An exposed tyrosine sits on one strand of this target, with an isoleucine and a cysteine just after it and a phenylalanine close by on a helix. Together they give a binder something greasy to press against, while the strand's backbone offers hydrogen bonds to any loop that lies along it. Around this patch the surface turns polar, with serines, threonines, an aspartate and a lysine. The target is a Gnk2-homologous domain-containing protein from Solanoideae, the plant group that includes potato and tomato. The binder is a nanobody, whose three variable loops (CDR1, CDR2 and CDR3) do most of the touching. Every structure and every outcome described here was computed by a prediction model; no binding was measured in a laboratory.

Target sequence: MCWFSSFVRSEPNTKVENYICNGNVYDKTGPFSLSLAYVVEGLQNVTPNQGYDYYITSPYPNDALAYGHATCNSIIEFSDCGLCLSSAKSFLLSTCDGSIGGQVQFGDCSMRYEQYSFS

Starting nanobody sequence: QVQLVETGGGLVQTGGSLRLSCKASGRSISRYQMGWFRQAPGKERDFVAKISRNGLLTTYADSVKGRFTISRDNASNMVYLLMNNLKPEDTAVYYCAAARIQSYGQTDPDEYDYWGQGTQVTVSS

Residues are counted straight along each chain, so the nanobody numbers don't follow an antibody numbering scheme.

The tyrosine is the target's Tyr19. In the starting model, the nanobody's Leu57 (CDR2) and its Gln102 and Tyr104 (CDR3) packed against it. Backbone hydrogen bonds tied Gln102 to the target's Cys21 and Tyr104 to the target's Tyr19. Arg53 and Asn54 in CDR2 made hydrogen bonds to the polar rim. Each step below tested one or two replacements on the baseline, meaning the best design so far, and the reader can try to guess each result before reading on.

The first step was p.Arg100Gly in CDR3. The arginine only grazed the target's Gly23. Predicted binding was strongly reduced, and the baseline stayed as it was. The model didn't settle on a placement for the variant, so there were no new contacts to read. Glycine has no side chain and makes a backbone more flexible, which may have loosened the loop.

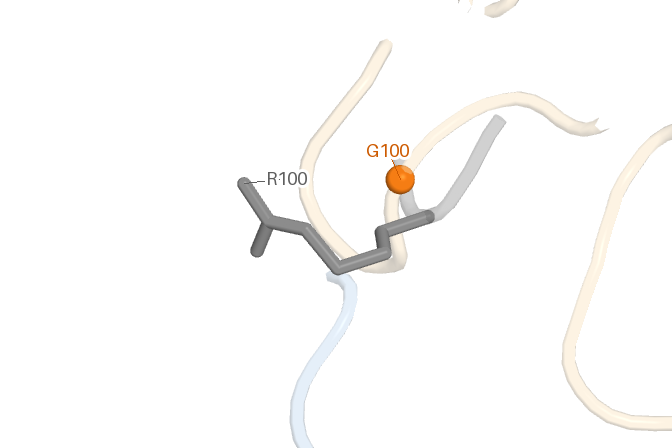
The replacement p.Arg100Gly in the earlier design's pose, with the old side chain in gray and the new one in orange; target residues are blue in these views, but none is close enough to be drawn here. Throughout, dashed lines are the polar contacts of just the one model drawn; some don't hold up in repeat predictions, and the text doesn't count them.

Next came p.Gln33Met in CDR1, at a position where the glutamine lightly touched the target's Tyr19. Predicted binding was improved, and Met33 was carried into the baseline. The methionine made no lasting contact with the target, so the contacts don't explain the gain.

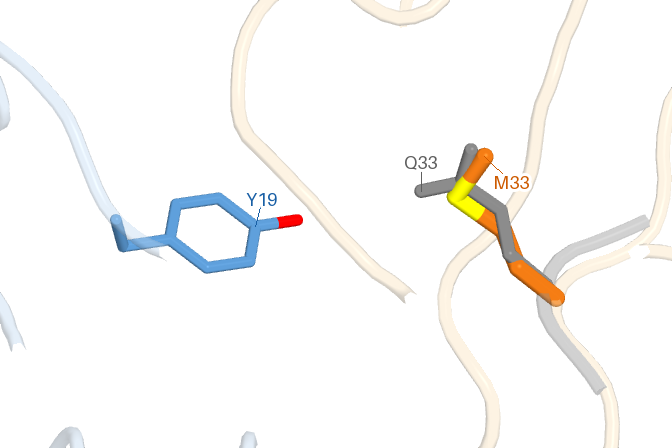
The replacement p.Gln33Met, shown near the target's Tyr19.

The third step, p.Ile101Arg, changed a CDR3 residue that packed against the target's Ile20. The variant was expected to be a weaker binder, and Ile101 was kept. Arg101 only skimmed the target's Ile20, Cys21 and Gly23, and the nanobody's Arg53 lost its hydrogen bond to the backbone of the target's Asp97. A charged side chain had taken the place of a greasy one beside an isoleucine, which probably cost some packing.

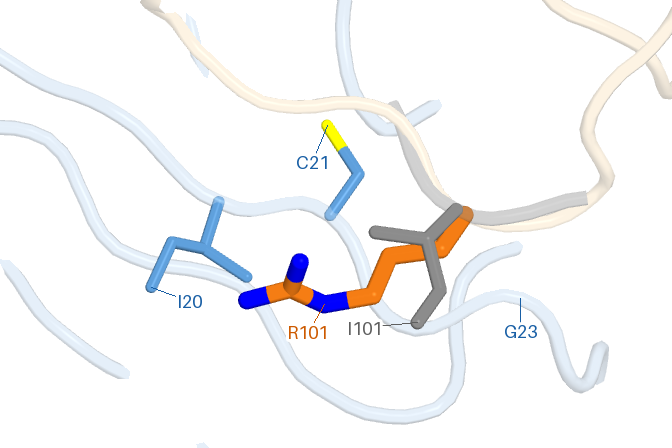
The replacement p.Ile101Arg, shown with the target's Ile20, Cys21 and Gly23.

Two replacements were then made together, p.Leu57Met in CDR2 and p.Tyr104Met in CDR3. Leu57 packed against the target's Tyr19, Phe91 and Thr95. Tyr104 covered the target's Val16, Glu17, Asn18 and Tyr19, and its backbone bonded to that of Tyr19. Predicted binding was unchanged, and neither replacement was adopted. Met57 kept Tyr19 and Phe91 but not Thr95, while Met104 kept every contact of the tyrosine, including the backbone bond. Methionine is also large and hydrophobic, so it could plausibly fill both places, although a small gain and a small loss could have cancelled out.

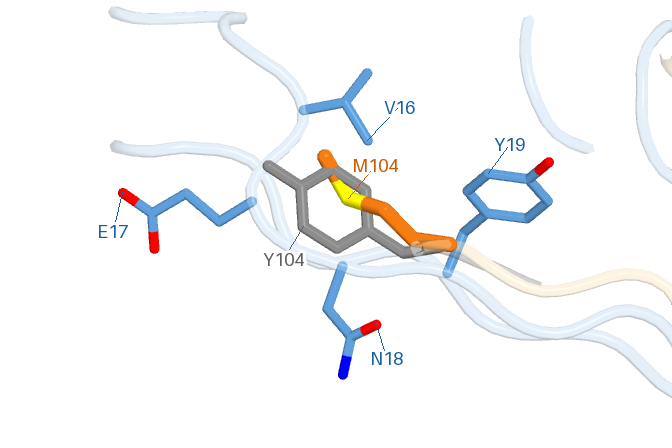
The replacement p.Tyr104Met, shown with the target's Val16, Glu17, Asn18 and Tyr19.

The fifth step was p.Arg53Ser in CDR2. In the baseline, this arginine made hydrogen bonds to the backbone of the target's Cys96 and Asp97 and to the target's Ser99. Predicted binding was reduced, so Arg53 stayed. Ser53 made a single hydrogen bond, to the backbone of the target's Thr95. Nearby, Asn54 exchanged its bond to the backbone of the target's Ser94 for one to Thr95, Arg100 gained a bond to the backbone of Gly23, and Arg31 came close to the target's Lys28, which carries the same charge. The short serine probably couldn't make up for the arginine's several bonds.

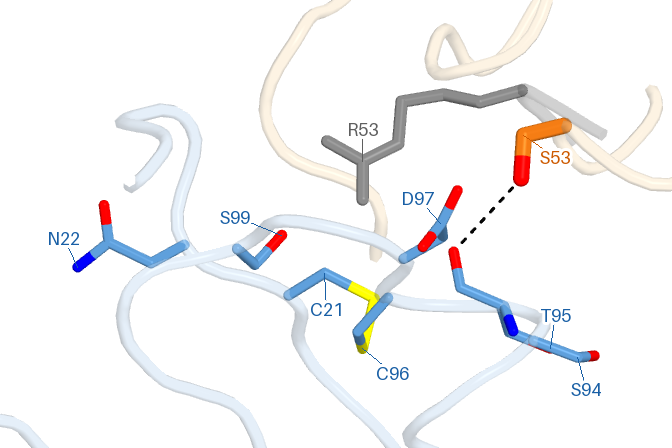
The replacement p.Arg53Ser, shown with the target's Cys21, Asn22, Ser94, Thr95, Cys96, Asp97 and Ser99.

Step six paired p.Leu57Met with p.Ile101Arg. The leucine still lay against the target's Tyr19, Phe91 and Thr95, and the isoleucine against the target's Ile20. Predicted binding fell sharply, and the baseline didn't change. No reliable placement came out of the model. Arg101 had already been unfavorable alone, so it may have done much of the harm, but this pair can't show how much Met57 added.

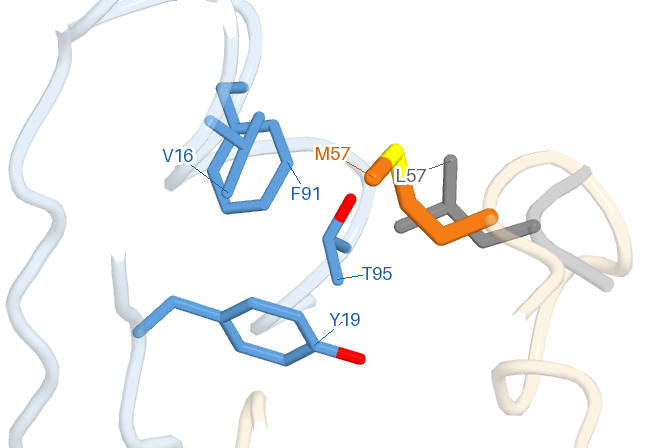
The replacement p.Leu57Met, shown with the target's Val16, Tyr19, Phe91 and Thr95.

Position 57 was then tested alone with p.Leu57Ile, which replaced the leucine that packed against the target's Tyr19, Phe91 and Thr95. The result was a weaker predicted binder, and Leu57 was retained. Ile57 kept all three contacts, but Arg53 lost its bond to the backbone of Asp97. Since the two side chains are equally greasy and differ only in shape, shape is the likelier cause.

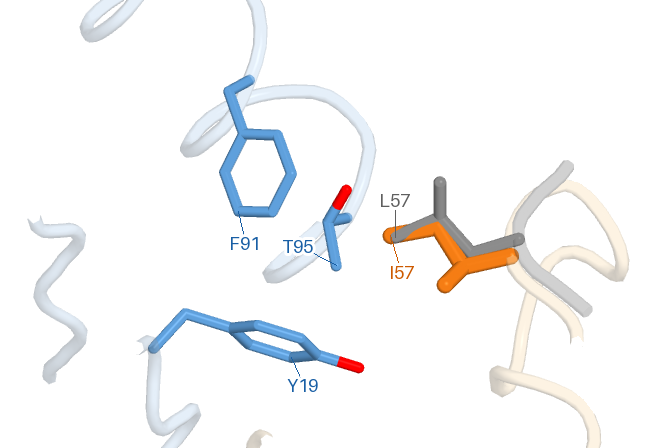
The replacement p.Leu57Ile, shown with the target's Tyr19, Phe91 and Thr95.

The same p.Leu57Ile returned in the eighth step, joined by p.Ser103Thr in CDR3. Leu57 had the contacts just described, and Ser103 packed against the target's Ile20. Predicted binding was strongly reduced, and both original residues were kept. The model gave no dependable placement. Ile57 alone had caused a smaller loss, so the extra methyl group of Thr103 may have added to the damage, perhaps by crowding Ile20.

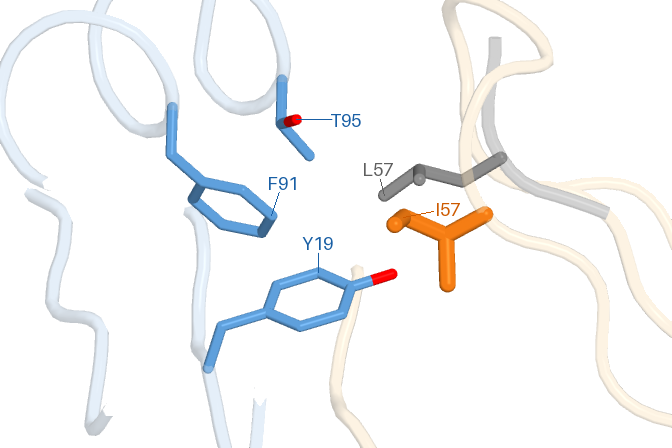
The replacement p.Leu57Ile from the pair, shown with the target's Tyr19, Phe91 and Thr95.

Step nine made two polar changes in CDR2, p.Arg53Lys and p.Asn54Ser. Arg53 bonded to the backbone of the target's Cys96 and Asp97 and to Ser99, while Asn54 bonded to both the backbone and the side chain of the target's Ser94. The double variant was expected to be a much weaker binder, and the baseline held. Its placement was too uncertain to give contacts. Lysine keeps the charge but has fewer hydrogen-bonding groups than arginine, and serine is shorter than asparagine, so either change could have cost bonds.

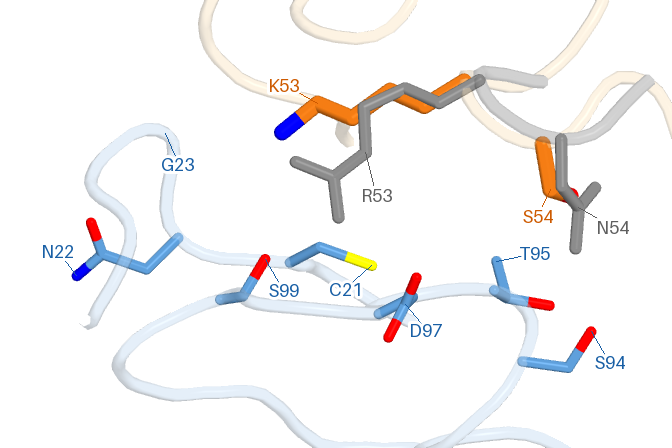
The replacements p.Arg53Lys and p.Asn54Ser in the earlier design's pose, shown with the target's Cys21, Asn22, Gly23, Ser94, Thr95, Asp97 and Ser99.

An aromatic side chain was tried next at the same position, with p.Arg53Tyr. It replaced the arginine's bonds to the target's Cys96, Asp97 and Ser99. Predicted binding dropped by a large margin, and Arg53 remained. Again the model found no trustworthy placement. Tyrosine is bulky and has only one polar group at its tip, which seems a poor match for a spot where the arginine made several polar contacts.

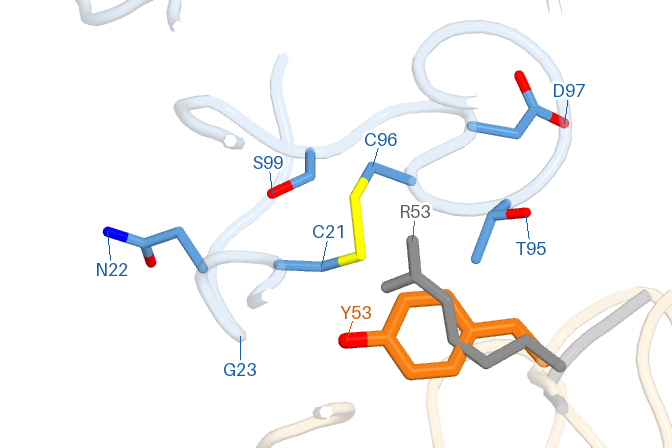
The replacement p.Arg53Tyr, shown with the target's Cys21, Asn22, Gly23, Thr95, Cys96, Asp97 and Ser99.

The eleventh step was p.Ser103Asn, at the CDR3 serine that packed against the target's Ile20. Predicted binding was strongly reduced, and the serine was kept. Asn103 still lay against Ile20, but the neighboring Ile101 lost its own packing there, and Arg53 lost its bond to the backbone of Asp97. The larger side chain may have pushed Ile101 away.

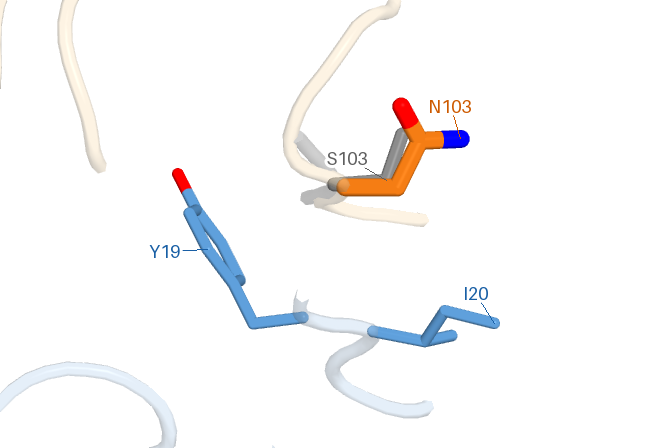
The replacement p.Ser103Asn, shown with the target's Tyr19 and Ile20.

Position 100 was revisited with p.Arg100Leu. In the current baseline, the arginine made a hydrogen bond to the target's Asn24. Predicted binding was unchanged, and Arg100 was kept. Leu100 merely brushed the target's Gly23. The bond to Asn24 therefore seems to have mattered little, and the loss with glycine probably wasn't about charge.

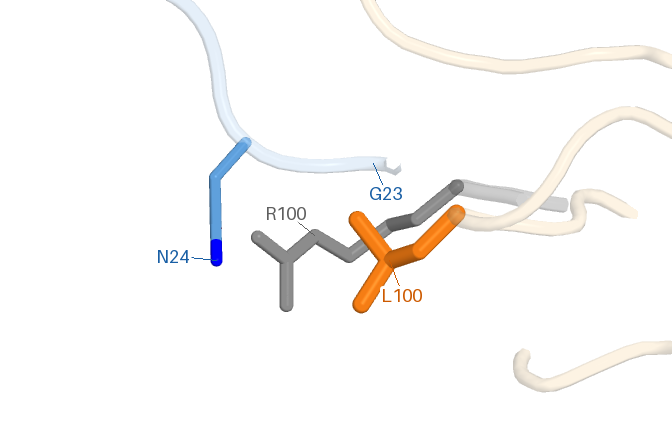
The replacement p.Arg100Leu, shown with the target's Gly23 and Asn24.

The next step combined p.Arg53Ser, seen before, with p.Leu56Asn, also in CDR2. Arg53 had its bonds to the target's Cys96, Asp97 and Ser99, while Leu56 had only a light touch on the target's Ser94. Predicted binding was improved, and both replacements entered the baseline. Ser53 bonded to the backbone of the target's Thr95, and Asn56 bonded to Thr95 as well. There were costs: Asn54 lost both bonds to Ser94, Gln102 lost its packing against Tyr19, and Arg31 again sat near Lys28. Ser53 alone had been unfavorable on this same baseline, so Asn56 probably made the difference by putting a polar group beside a polar threonine, though it was never tested alone.

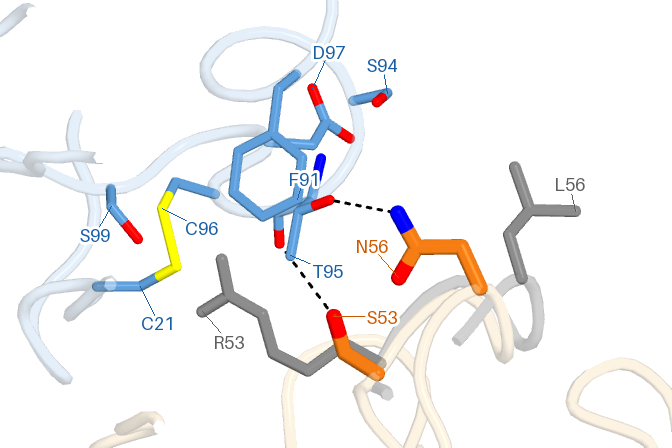
The replacements p.Arg53Ser and p.Leu56Asn, shown with the target's Cys21, Phe91, Ser94, Thr95, Cys96, Asp97 and Ser99.

With Ser53 and Asn56 in place, the fourteenth step tried p.Ser52Asp in CDR2 and p.Ile101Val in CDR3. Ser52 just reached the target's Tyr19, and Ile101 packed against the target's Ile20. Predicted binding was much reduced, and neither replacement was taken up. Val101 kept its packing and Asp52 lightly touched Tyr19 and Thr95, but Asn56 lost its bond to Thr95. The new negative charge at position 52 is the likelier culprit, although the pair doesn't prove it.

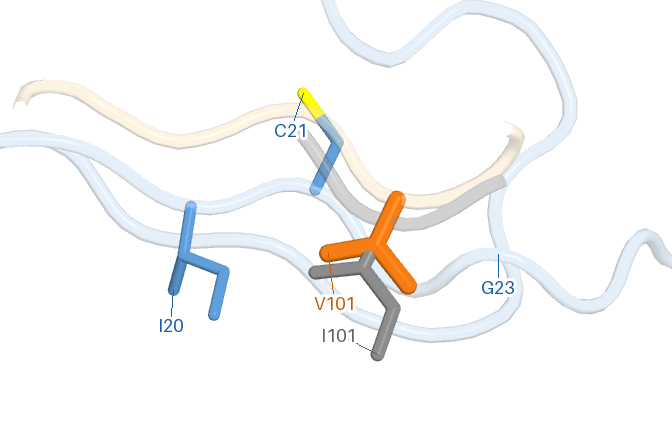
The replacement p.Ile101Val, shown with the target's Ile20, Cys21 and Gly23.

Two familiar CDR3 replacements then came together, p.Ile101Arg and p.Tyr104Met. Ile101 packed against the target's Ile20, and Tyr104 covered the target's Val16, Glu17, Asn18 and Tyr19 with its backbone bond to Tyr19. Predicted binding was greatly improved, and both changes joined the baseline. Met104 kept every contact of the tyrosine. Arg101 lightly touched the target's Ile20, Cys21, Asn22 and Gly23. Asn54 gained a bond to Thr95 and packed against it, and Gln102 regained its packing against Tyr19, while Ser103 lost Ile20. Arg101 had been unfavorable when Arg53 was still present, so losing that nearby positive charge may have helped, but Met104 could equally have been responsible.

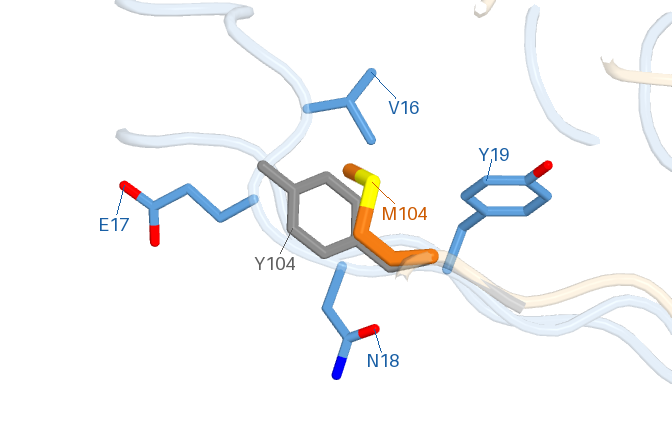
The replacement p.Tyr104Met, shown with the target's Val16, Glu17, Asn18 and Tyr19.

The following step went back to CDR2 with p.Ser53Tyr and p.Asn56Asp. Ser53 bonded to the backbone of the target's Thr95, and Asn56 bonded to Thr95 itself. The variant was expected to be a far weaker binder, and the baseline was left alone. Asp56 kept its bond, but Tyr53 only skimmed the target's Cys21, Asn22, Gly23, Thr95 and Ser99. Asn54 lost both its bond to Thr95 and its packing there, and Leu57 lost contact with Val16. New contacts from Arg31 to Ser99, Arg100 to the backbone of Gly23 and Ser103 to Ile20 didn't compensate. The bulk of Tyr53 probably disturbed its neighbors, which fits the earlier result with tyrosine here.

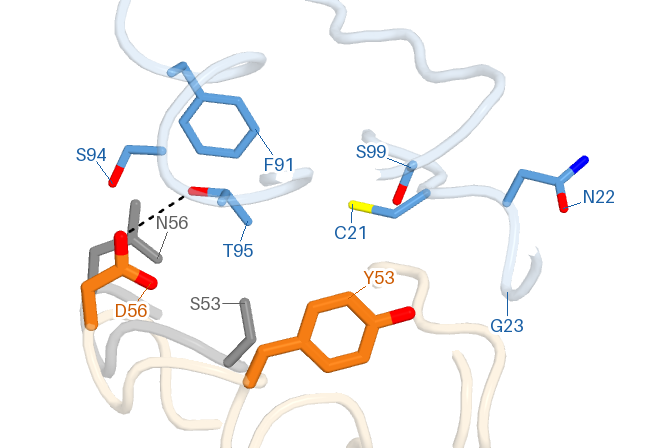
The replacements p.Ser53Tyr and p.Asn56Asp, shown with the target's Cys21, Asn22, Gly23, Phe91, Ser94, Thr95 and Ser99.

Step seventeen put two aromatic residues into CDR3, p.Arg101Phe and p.Gln102Tyr. Arg101 had its light contacts along the target's residues 20 to 23. Gln102 packed against the target's Tyr19 and Cys21, shared a backbone bond with Cys21, and used its side chain to bond to the backbone of Thr95. Predicted binding was strongly reduced, and the baseline stood. Phe101 did pack against Ile20, Cys21 and Asn22, and Tyr102 kept Tyr19 and the backbone bond. The side-chain bond to Thr95 was gone, however, as were the bonds from Arg31 to Asp97, Ser53 to Thr95 and Asn54 to Thr95. Added aromatic surface apparently didn't repay the lost polar contacts.

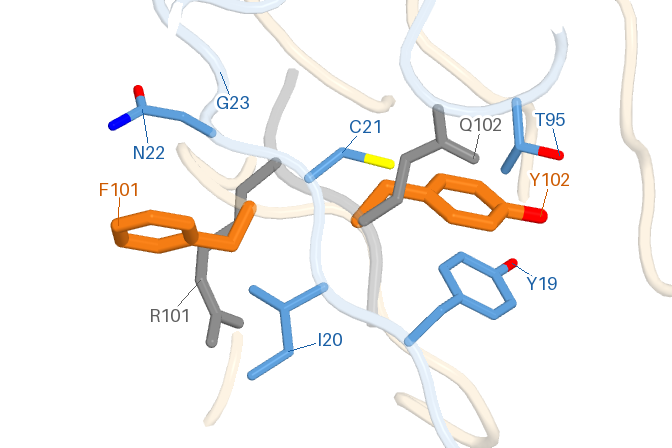
The replacements p.Arg101Phe and p.Gln102Tyr, shown with the target's Tyr19, Ile20, Cys21, Asn22, Gly23 and Thr95.

That left the design from the fifteenth step as the best overall. It carried Met33, Ser53, Asn56, Arg101 and Met104, and was expected to be a much stronger binder than the starting nanobody.

Final nanobody sequence: QVQLVETGGGLVQTGGSLRLSCKASGRSISRYMMGWFRQAPGKERDFVAKISSNGNLTTYADSVKGRFTISRDNASNMVYLLMNNLKPEDTAVYYCAAARRQSMGQTDPDEYDYWGQGTQVTVSS

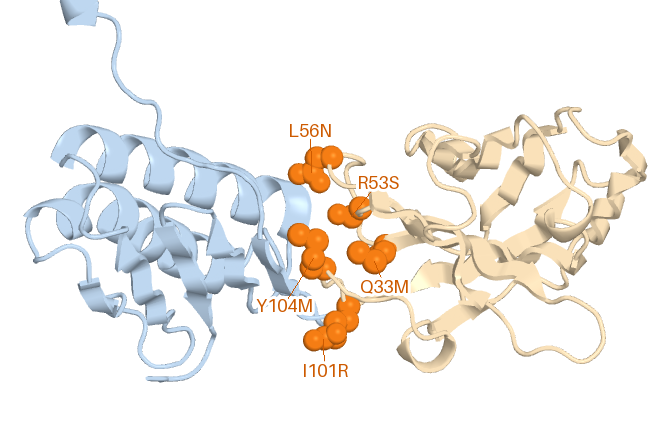
The whole final complex, with the target in pale blue, the nanobody in pale orange, and the side chains that differ from the start as orange spheres.

What the predictions favor for this target is a greasy center with a precise polar rim. At the center, the target's Tyr19 and Phe91 call for a hydrophobic side chain at nanobody position 57. Leucine is the safest choice there: isoleucine was worse, and methionine was tested only in pairs. Position 104 wants a large side chain that can cover the target's residues 16 to 19, and methionine did this as well as tyrosine. Backbone bonds from positions 102 and 104 to the target's strand recurred in the better models and are worth preserving.

On the rim, the target's Thr95 rewards small or medium polar side chains. Serine at 53 and asparagine at 54 and 56 worked together there, and Gln102 also reached its backbone. Serine at 53 was helpful only once Asn56 was present, and tyrosine at 53 did badly in both tests. Arg31 can pair with the target's Asp97, though it also sits close to Lys28.

Elsewhere, position 103 favors a small serine over asparagine and probably over threonine. Position 100 accepts arginine or leucine but not glycine. Position 101 depends on its surroundings: arginine was poor in the early design and part of the best one later. Met33 helped for reasons the contacts don't show. A negative charge at position 52 and extra aromatic bulk at 101 and 102 are best avoided, with the caution that these were only tested in pairs.